The starting design is a 117-residue nanobody (VHH) against a bacterial toxin, and the model finds no reliable way to seat it on that target.

Target sequence: MYEWDEDKEARNRAKHRIGFSSVWQFEWDTAVYERDDRYDYGEERFRAFGYIGERPFCLVYTPRGENLRIISLRPMHEKEARRYGISKR

Starting design: QVQLVESGGGLVQAGGSLRLSCAASGIKSSHDIMAWYRQDPGKQRALVARIPPGDFTKYDDSVKGRFTISRDNAKNTVHLQMNSLKPEDTAVYYCNALNLVTLERYWGQGTQVTVSS

Predicted complex (target, then binder):
Amino acid sequence: MYEWDEDKEARNRAKHRIGFSSVWQFEWDTAVYERDDRYDYGEERFRAFGYIGERPFCLVYTPRGENLRIISLRPMHEKEARRYGISKR
Amino acid sequence: QVQLVESGGGLVQAGGSLRLSCAASGIKSSHDIMAWYRQDPGKQRALVARIPPGDFTKYDDSVKGRFTISRDNAKNTVHLQMNSLKPEDTAVYYCNALNLVTLERYWGQGTQVTVSS
Repeated sequence: MYEWDEDKEARNRAKHRIGFSSVWQFEWDTAVYERDDRYDYGEERFRAFGYIGERPFCLVYTPRGENLRIISLRPMHEKEARRYGISKR
Repeated sequence: QVQLVESGGGLVQAGGSLRLSCAASGIKSSHDIMAWYRQDPGKQRALVARIPPGDFTKYDDSVKGRFTISRDNAKNTVHLQMNSLKPEDTAVYYCNALNLVTLERYWGQGTQVTVSS
């Protein structure tokens, strides 16, 4: 159901200290969603702001057939948390 | 046009079982968070169970161990197996979908479940 590029996963782990496998615990049902229009990626990308455990995260994904492809996963920045009304709980 | 159609509700005695089904059309449910909600008259709908694309299910505490949500993406259906039913489970049950590509949320019309003592 989820897929990812292993090199991107390794870079994400190095930069953010979290692996993409944590997406299995991502709380999709309470997340805030938006299209990721910050750049022209050549594909549609989406951001989900939601919890893994007690901590808010930003998850970037794109659809790929039957799967969701995980592009990045990182803790939310403080100003994002204020903007979207999602705080550490 | 997107439709969610619930079926499988009805009258059952306490301790019994029912299996609810939700047939989706007009969307590909493989990109959906599918959920079941229930509602008593005059109250807000409350989450019963949800299943995201990764199949990491979540349940309300009151139904854990008794209810099981599952999906069949090939048939665009989601199910709620309800075992060991209690009178407190009496409600209208609604299927819900949030499509993670279109960001649209859809509701079914609901199916009545009545559990008699």

All structures and outcomes here are computed rather than measured, and may not reflect real binding. Numbering runs sequentially along each chain, not by an antibody scheme, and every replacement is in the binder.

## Trial 1: R50K/G54V

The predicted effect of R50K/G54V is reduced target engagement relative to the starting design. In CDR2, lysine keeps arginine's charge, while valine puts a branched side chain where a flexible glycine was. Neither design has a dependable pose, so contacts cannot explain the loss.

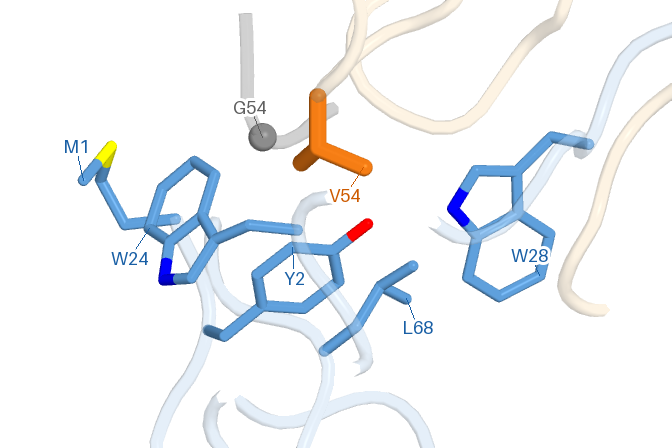
G54V with target M1, Y2, W24, W28 and L68, showing the old side chain in gray, the new in orange and target residues in blue. Dashes in these pictures mark polar contacts in a single prediction; the discussion ignores those that don't recur across predictions.

## Trial 2: G54L/V101P

The G54L/V101P variant's predicted affinity is lower than that of the running best. Leucine adds hydrophobic bulk to CDR2, and proline restricts the CDR3 backbone. The pose stays uncertain, and either replacement could be responsible.

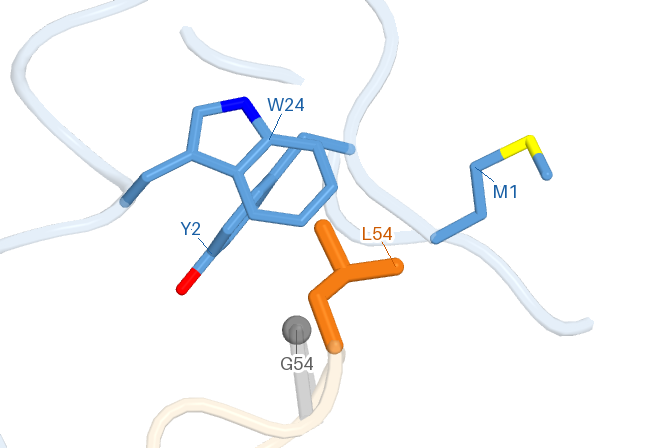
G54L with target M1, Y2 and W24.

## Trial 3: G54S

For binding to the target, G54S is predicted to be detrimental. There are no reliable contacts to read, but since even a small serine loses ground, this part of CDR2 may need glycine's backbone freedom.

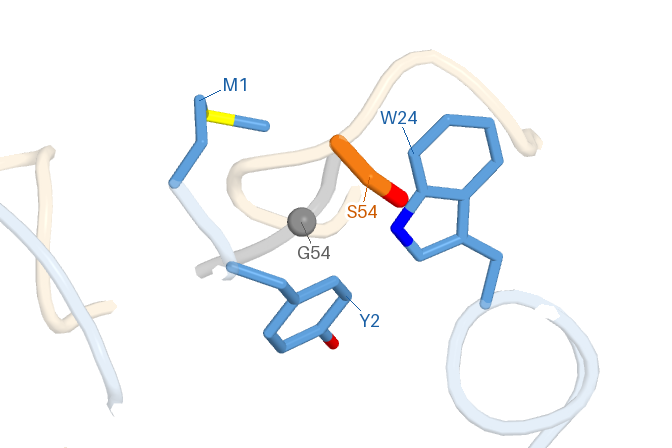
G54S with target M1, Y2 and W24.

## Trial 4: G54M/L100D

The sequence containing G54M/L100D is expected to bind more loosely, and its placement is unresolved. CDR2 gains a long side chain, and CDR3 trades a hydrophobic leucine for an acid. Each variant lacking G54 fares worse, though only G54S isolates that position.

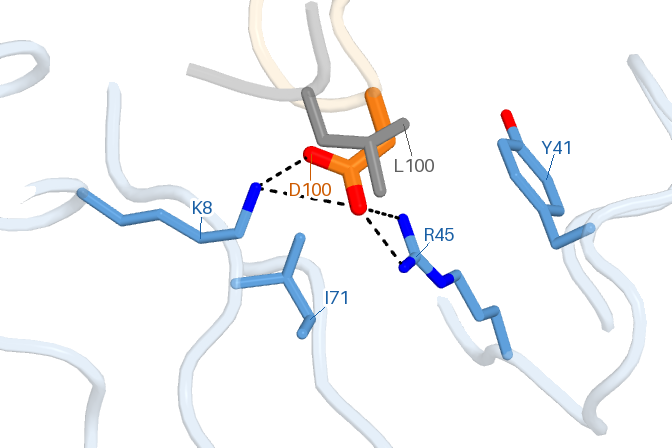
L100D with target K8, Y41, R45 and I71, the previous binder overlaid on the new pose.

## Trial 5: S30K/H31N

The S30K/H31N variant is predicted to bind less avidly than the running best. CDR1 gains a positive charge and exchanges an imidazole ring for a smaller amide. Without a settled pose, the cause stays open.

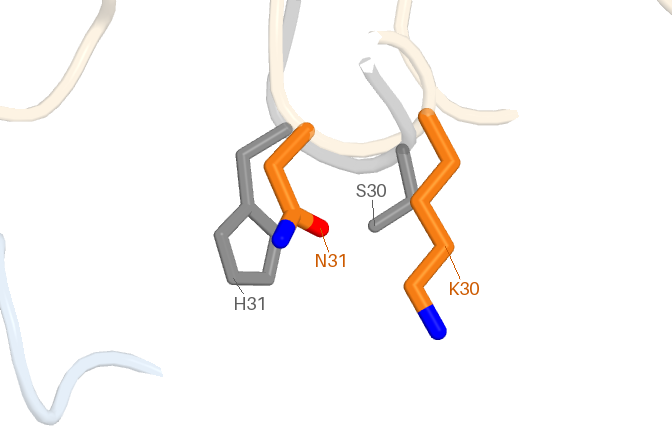
S30K/H31N, the previous binder overlaid on the new pose, with no target residue near enough to draw.

## Trial 6: L103D

L103D leaves the binder's modelled hold on the target looser. A carboxylate is costlier to bury than leucine, so this CDR3 position may prefer a nonpolar side chain, although no trustworthy pose shows this.

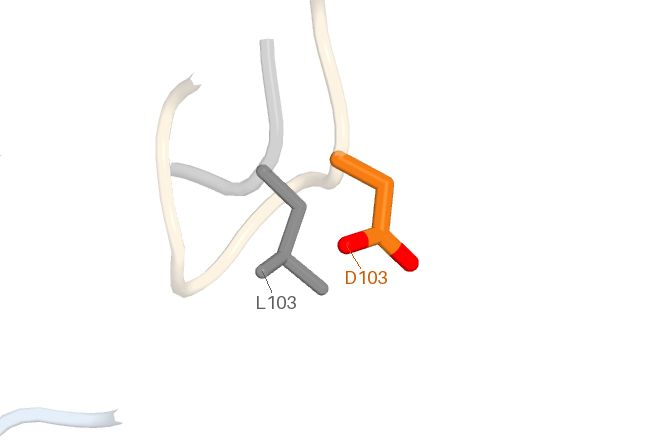
L103D, the previous binder overlaid on the new pose, with no target residue in drawing range.

## Trial 7: V101W

The computed effect of V101W is reduced target engagement. Tryptophan may be too bulky for this CDR3 position, but the placement is too uncertain to show a clash.

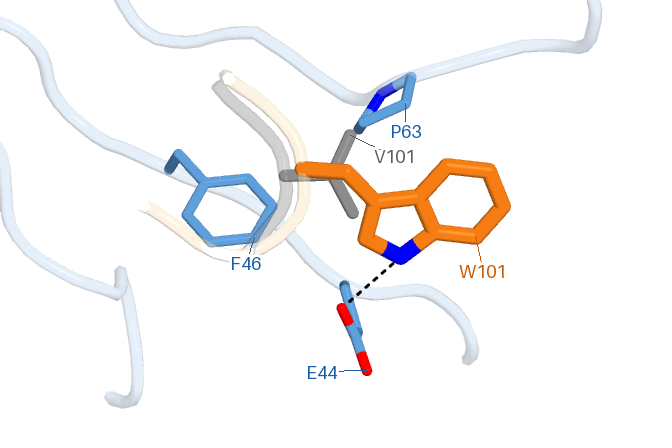
V101W with target E44, F46 and P63.

## Trial 8: P53M/L100F

The P53M/L100F variant's modelled affinity is lower than that of the running best. Methionine releases proline's constraint on CDR2, and phenylalanine brings a broader, flatter side chain to CDR3. No clear pose emerges to separate their effects.

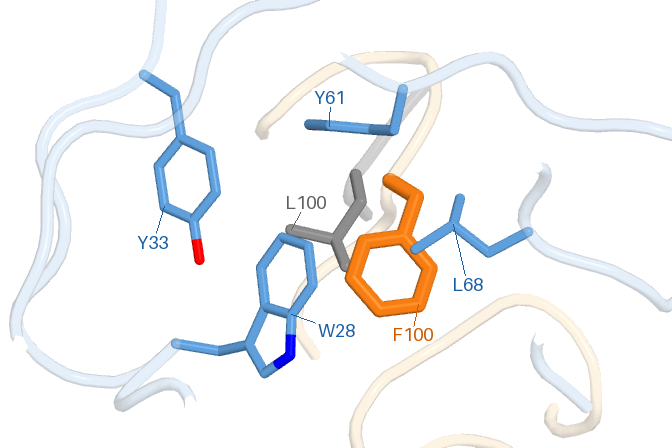
L100F with target W28, Y33, Y61 and L68.

## Trial 9: L100R

For predicted binding, L100R is detrimental. The pose remains undefined, but this replacement comes alone. Together with the earlier variant containing L100D, it suggests that charge suits binder position 100 poorly.

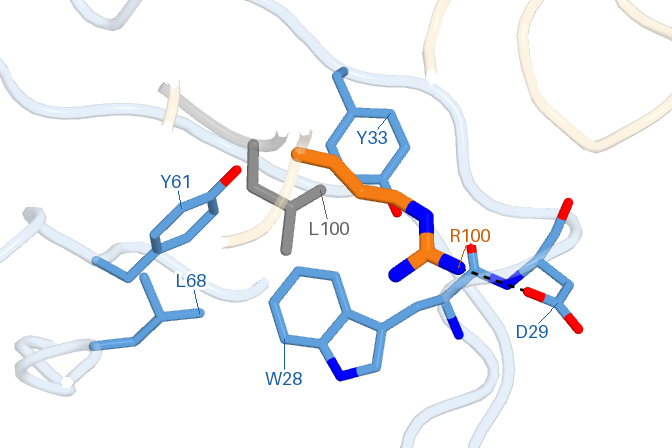
L100R with target W28, D29, Y33, Y61 and L68.

## Trial 10: F56Y

The sequence containing F56Y is expected to bind about as tightly as the running best. Adding a hydroxyl to this CDR2 ring does not settle the pose, and the replacement is not carried forward from this trial.

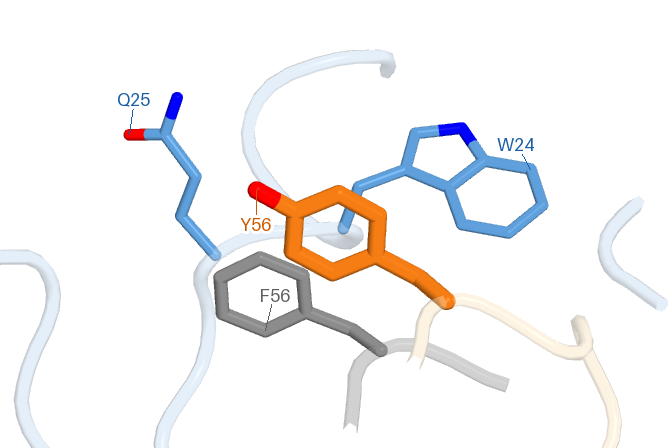
F56Y with target W24 and Q25.

## Trial 11: F56V

The F56V variant is predicted to bind about as well as the running best. The binder can now be placed, with V56 resting against target W24, yet this brings no clear advantage. An aromatic ring seems dispensable here, and the running best is unchanged.

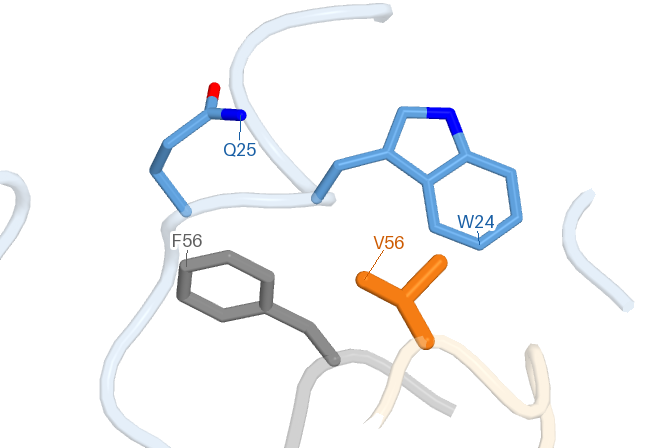
F56V with target W24 and Q25.

## Trial 12: R50K/L100F

R50K/L100F leaves the predicted hold looser, with no reliable contacts to explain why. Both replacements preserve broad chemical character, and both appear in earlier losing pairs, but neither is tested alone. The starting design remains the running best.

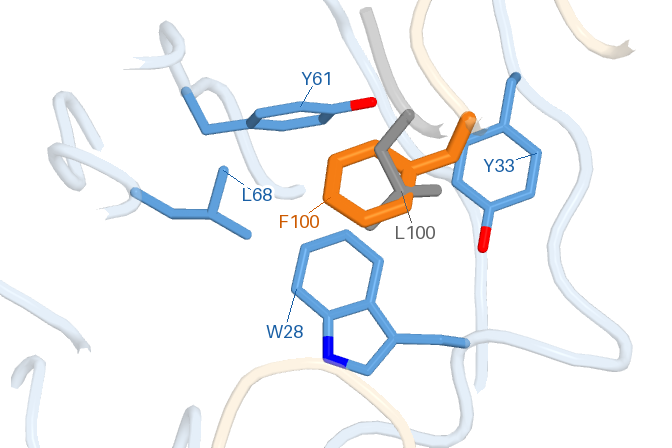
L100F with target W28, Y33, Y61 and L68.

## Trial 13: P52E

The predicted effect of P52E is improved target engagement, and the variant becomes the running best. Where the proline design has no settled position, E52 in CDR2 hydrogen-bonds to target Y2 and lies against target W28. Glutamate offers a hydrogen-bond acceptor on a short nonpolar stem, which plausibly suits these aromatic loop residues. Freeing the backbone from proline may also help.

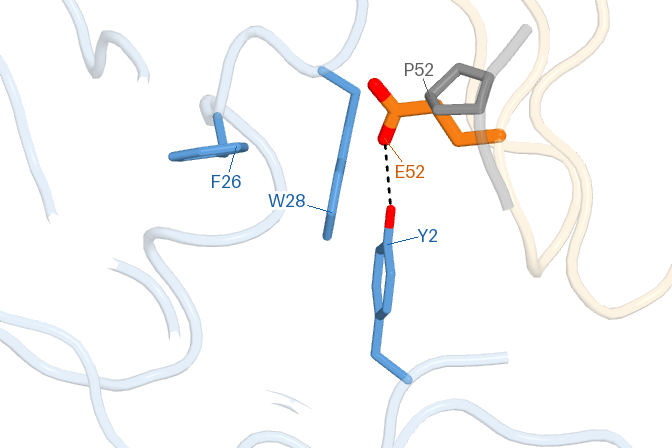
P52E with target Y2, F26 and W28.

## Trial 14: P53F/L100P

The P53F/L100P variant's predicted affinity is far lower than that of the running best, and the defined pose is lost. Beforehand, binder P53 only grazes target M1, Y2 and L68. Binder L100, by contrast, nestles among target W28, Y33, Y61 and L68, with a backbone hydrogen bond to Y61.

Proline has less reach than leucine, lacks a backbone NH and constrains the loop. That makes L100P the likelier culprit, although the pair does not isolate it.

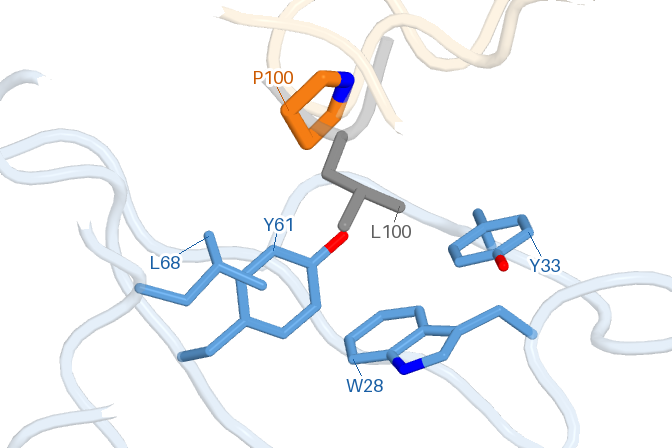
L100P with target W28, Y33, Y61 and L68.

## Trial 15: R50S/F56Y

For binding to the target, R50S/F56Y is predicted to be beneficial, and both replacements join P52E in the running best. The old R50 forms a salt bridge with target D29 and a hydrogen bond to the backbone of target F26. The smaller S50 hydrogen-bonds to D29, while binder K58 takes over the bond to F26. Y56 touches target W24 as F56 does, and binder H31 loses its contact with target P63.

Removing the long arginine may let CDR2 fit the target loop better, even at the cost of a salt bridge. The earlier neutral result for F56Y also points toward R50S, though it comes from a design without E52.

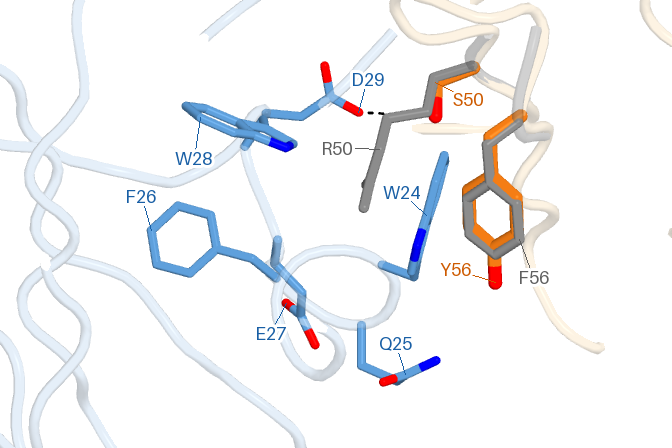
R50S/F56Y with target W24, Q25, F26, E27, W28 and D29.

## Trial 16: I33V/P53F

The sequence containing I33V/P53F is expected to bind far more tightly, and it becomes the running best. Where P53 merely brushes target M1 and L68, F53 packs against target M1, Y2, W28, N67 and L68 and makes a backbone hydrogen bond to Y2. In CDR1, V33 keeps isoleucine's contact with target W28 and adds target D29.

Elsewhere, binder H31, S50 and E52 gain packing against target E66, D29 and E27, respectively. The hydrogen bond from E52 to target Y2 disappears, as do the contacts of binder L47 with target D29 and binder Y56 with target W24.

The phenyl ring probably fills a largely nonpolar hollow that proline leaves open, though I33V may share the credit. Because P53F is accommodated here, suspicion for the loss in trial 14 falls more firmly on L100P.

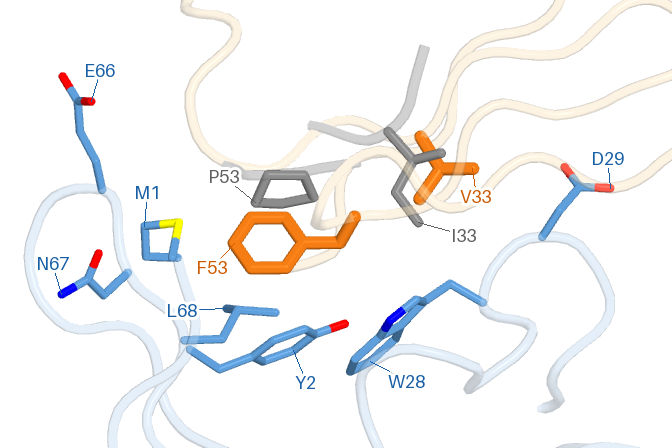
I33V/P53F with target M1, Y2, W28, D29, E66, N67 and L68.

## Trial 17: H31P

The H31P variant is predicted to bind less avidly than the running best. H31 hydrogen-bonds to the backbone of target G65 and N67 and leans on target E66 and L68. P31 makes no consistent contact, and neighbouring binder S30 also comes away from E66. Proline's side chain cannot form those bonds, so CDR1 apparently loses its anchor on this target loop.

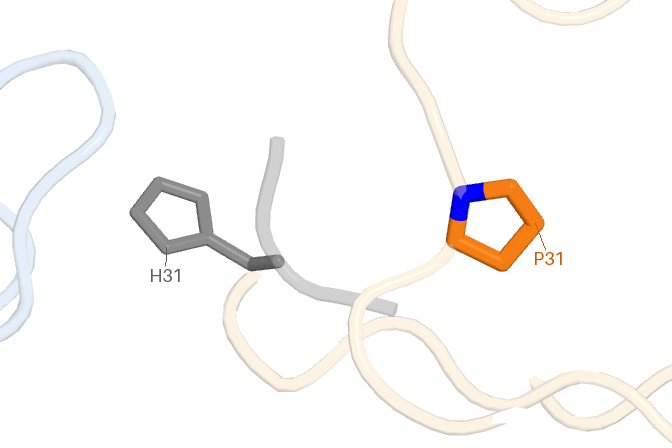
H31P, the previous binder overlaid on the new pose, with no target residue near enough to draw.

## Trial 18: F53Y/T102I

F53Y/T102I leaves the computed hold looser than in the running best. Y53 retains packing with target M1, Y2, W28 and L68 and hydrogen-bonds to the backbone of target M1, E66 and L68. It lacks phenylalanine's contact with target N67 and the backbone bond to Y2. In CDR3, T102 scarcely reaches target R35, whereas I102 makes a backbone hydrogen bond to it, and binder V101 gains contact with target F46.

These contacts do not readily explain the loss. The new bonds may fail to repay the cost of stripping water from the tyrosine hydroxyl, or T102I may be responsible.

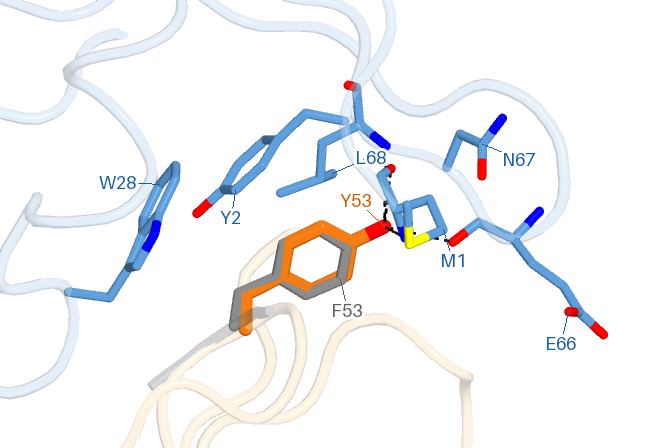
F53Y with target M1, Y2, W28, E66, N67 and L68.

## Trial 19: E52S/F53L

The predicted effect of E52S/F53L is greatly reduced target engagement. E52 lies against target E27 and W28 and hydrogen-bonds to the backbone of target W28 and D29, while the short S52 makes no lasting contact. L53 still meets target M1, Y2 and L68, but gives up target W28 and N67 and the backbone bond to Y2.

Binder V33 and S50 also lose their packing against target D29. Binder L100 trades packing with target Y61 for L68, and binder Y56 regains target W24. Shrinking both CDR2 side chains probably undermines the fit around target W28 and D29, though their shares cannot be separated.

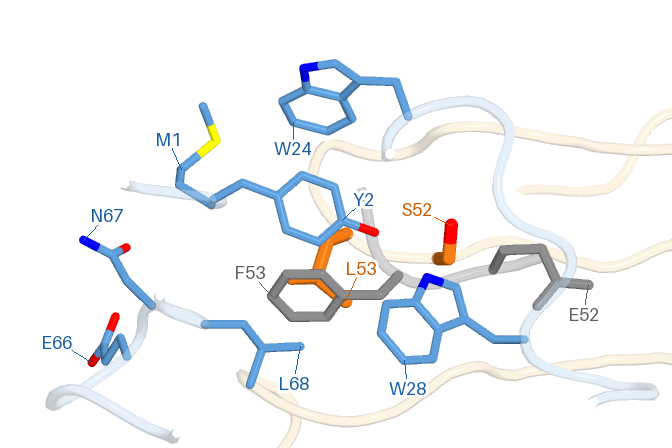
E52S/F53L with target M1, Y2, W24, W28, E66, N67 and L68.

## The best design and what the target favors

The best design comes from trial 16 and carries I33V/R50S/P52E/P53F/F56Y. It is predicted to bind far better than the starting design, with a confidently modelled interface.

Final design: QVQLVESGGGLVQAGGSLRLSCAASGIKSSHDVMAWYRQDPGKQRALVASIEFGDYTKYDDSVKGRFTISRDNAKNTVHLQMNSLKPEDTAVYYCNALNLVTLERYWGQGTQVTVSS

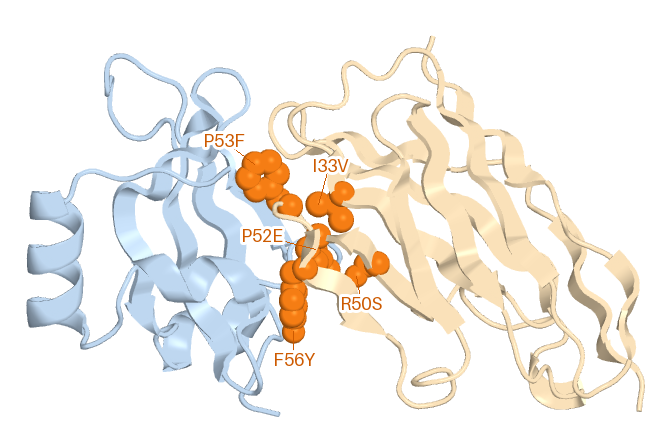
The whole final complex, with the target in pale blue, the binder in pale orange and side chains that differ from the start as orange spheres.

The predictions favor a binder that surrounds target W28 and D29. In CDR2, they favor glutamate at 52, able to reach the target backbone and the only replacement that improves the design alone. Beside it, they favor phenylalanine at 53 against target M1, Y2, W28 and L68, introduced together with valine at 33. A small serine appears to suit binder position 50, while 56 tolerates phenylalanine, tyrosine or valine in the starting design.

Unchanged binder residues carry the rest. H31 bonds to the backbone of target G65 and N67, and L100 packs among target W28, Y33 and Y61, with binder L98 and L103 also covering Y33. Binder K58 and R105 form salt bridges with target E27 and D29, respectively, and framework Y37 hydrogen-bonds to D29, though no trial tests these partners of the target's acids.

The predictions argue against replacing binder G54, putting charge at 100, an acid at 103 or tryptophan at 101, and using proline at 31 or, probably, 100. They also disfavor shrinking 52 and 53 together. Added hydrogen bonds are not enough by themselves: the favored design pairs close nonpolar packing with polar side chains long enough to reach the target's loop backbones.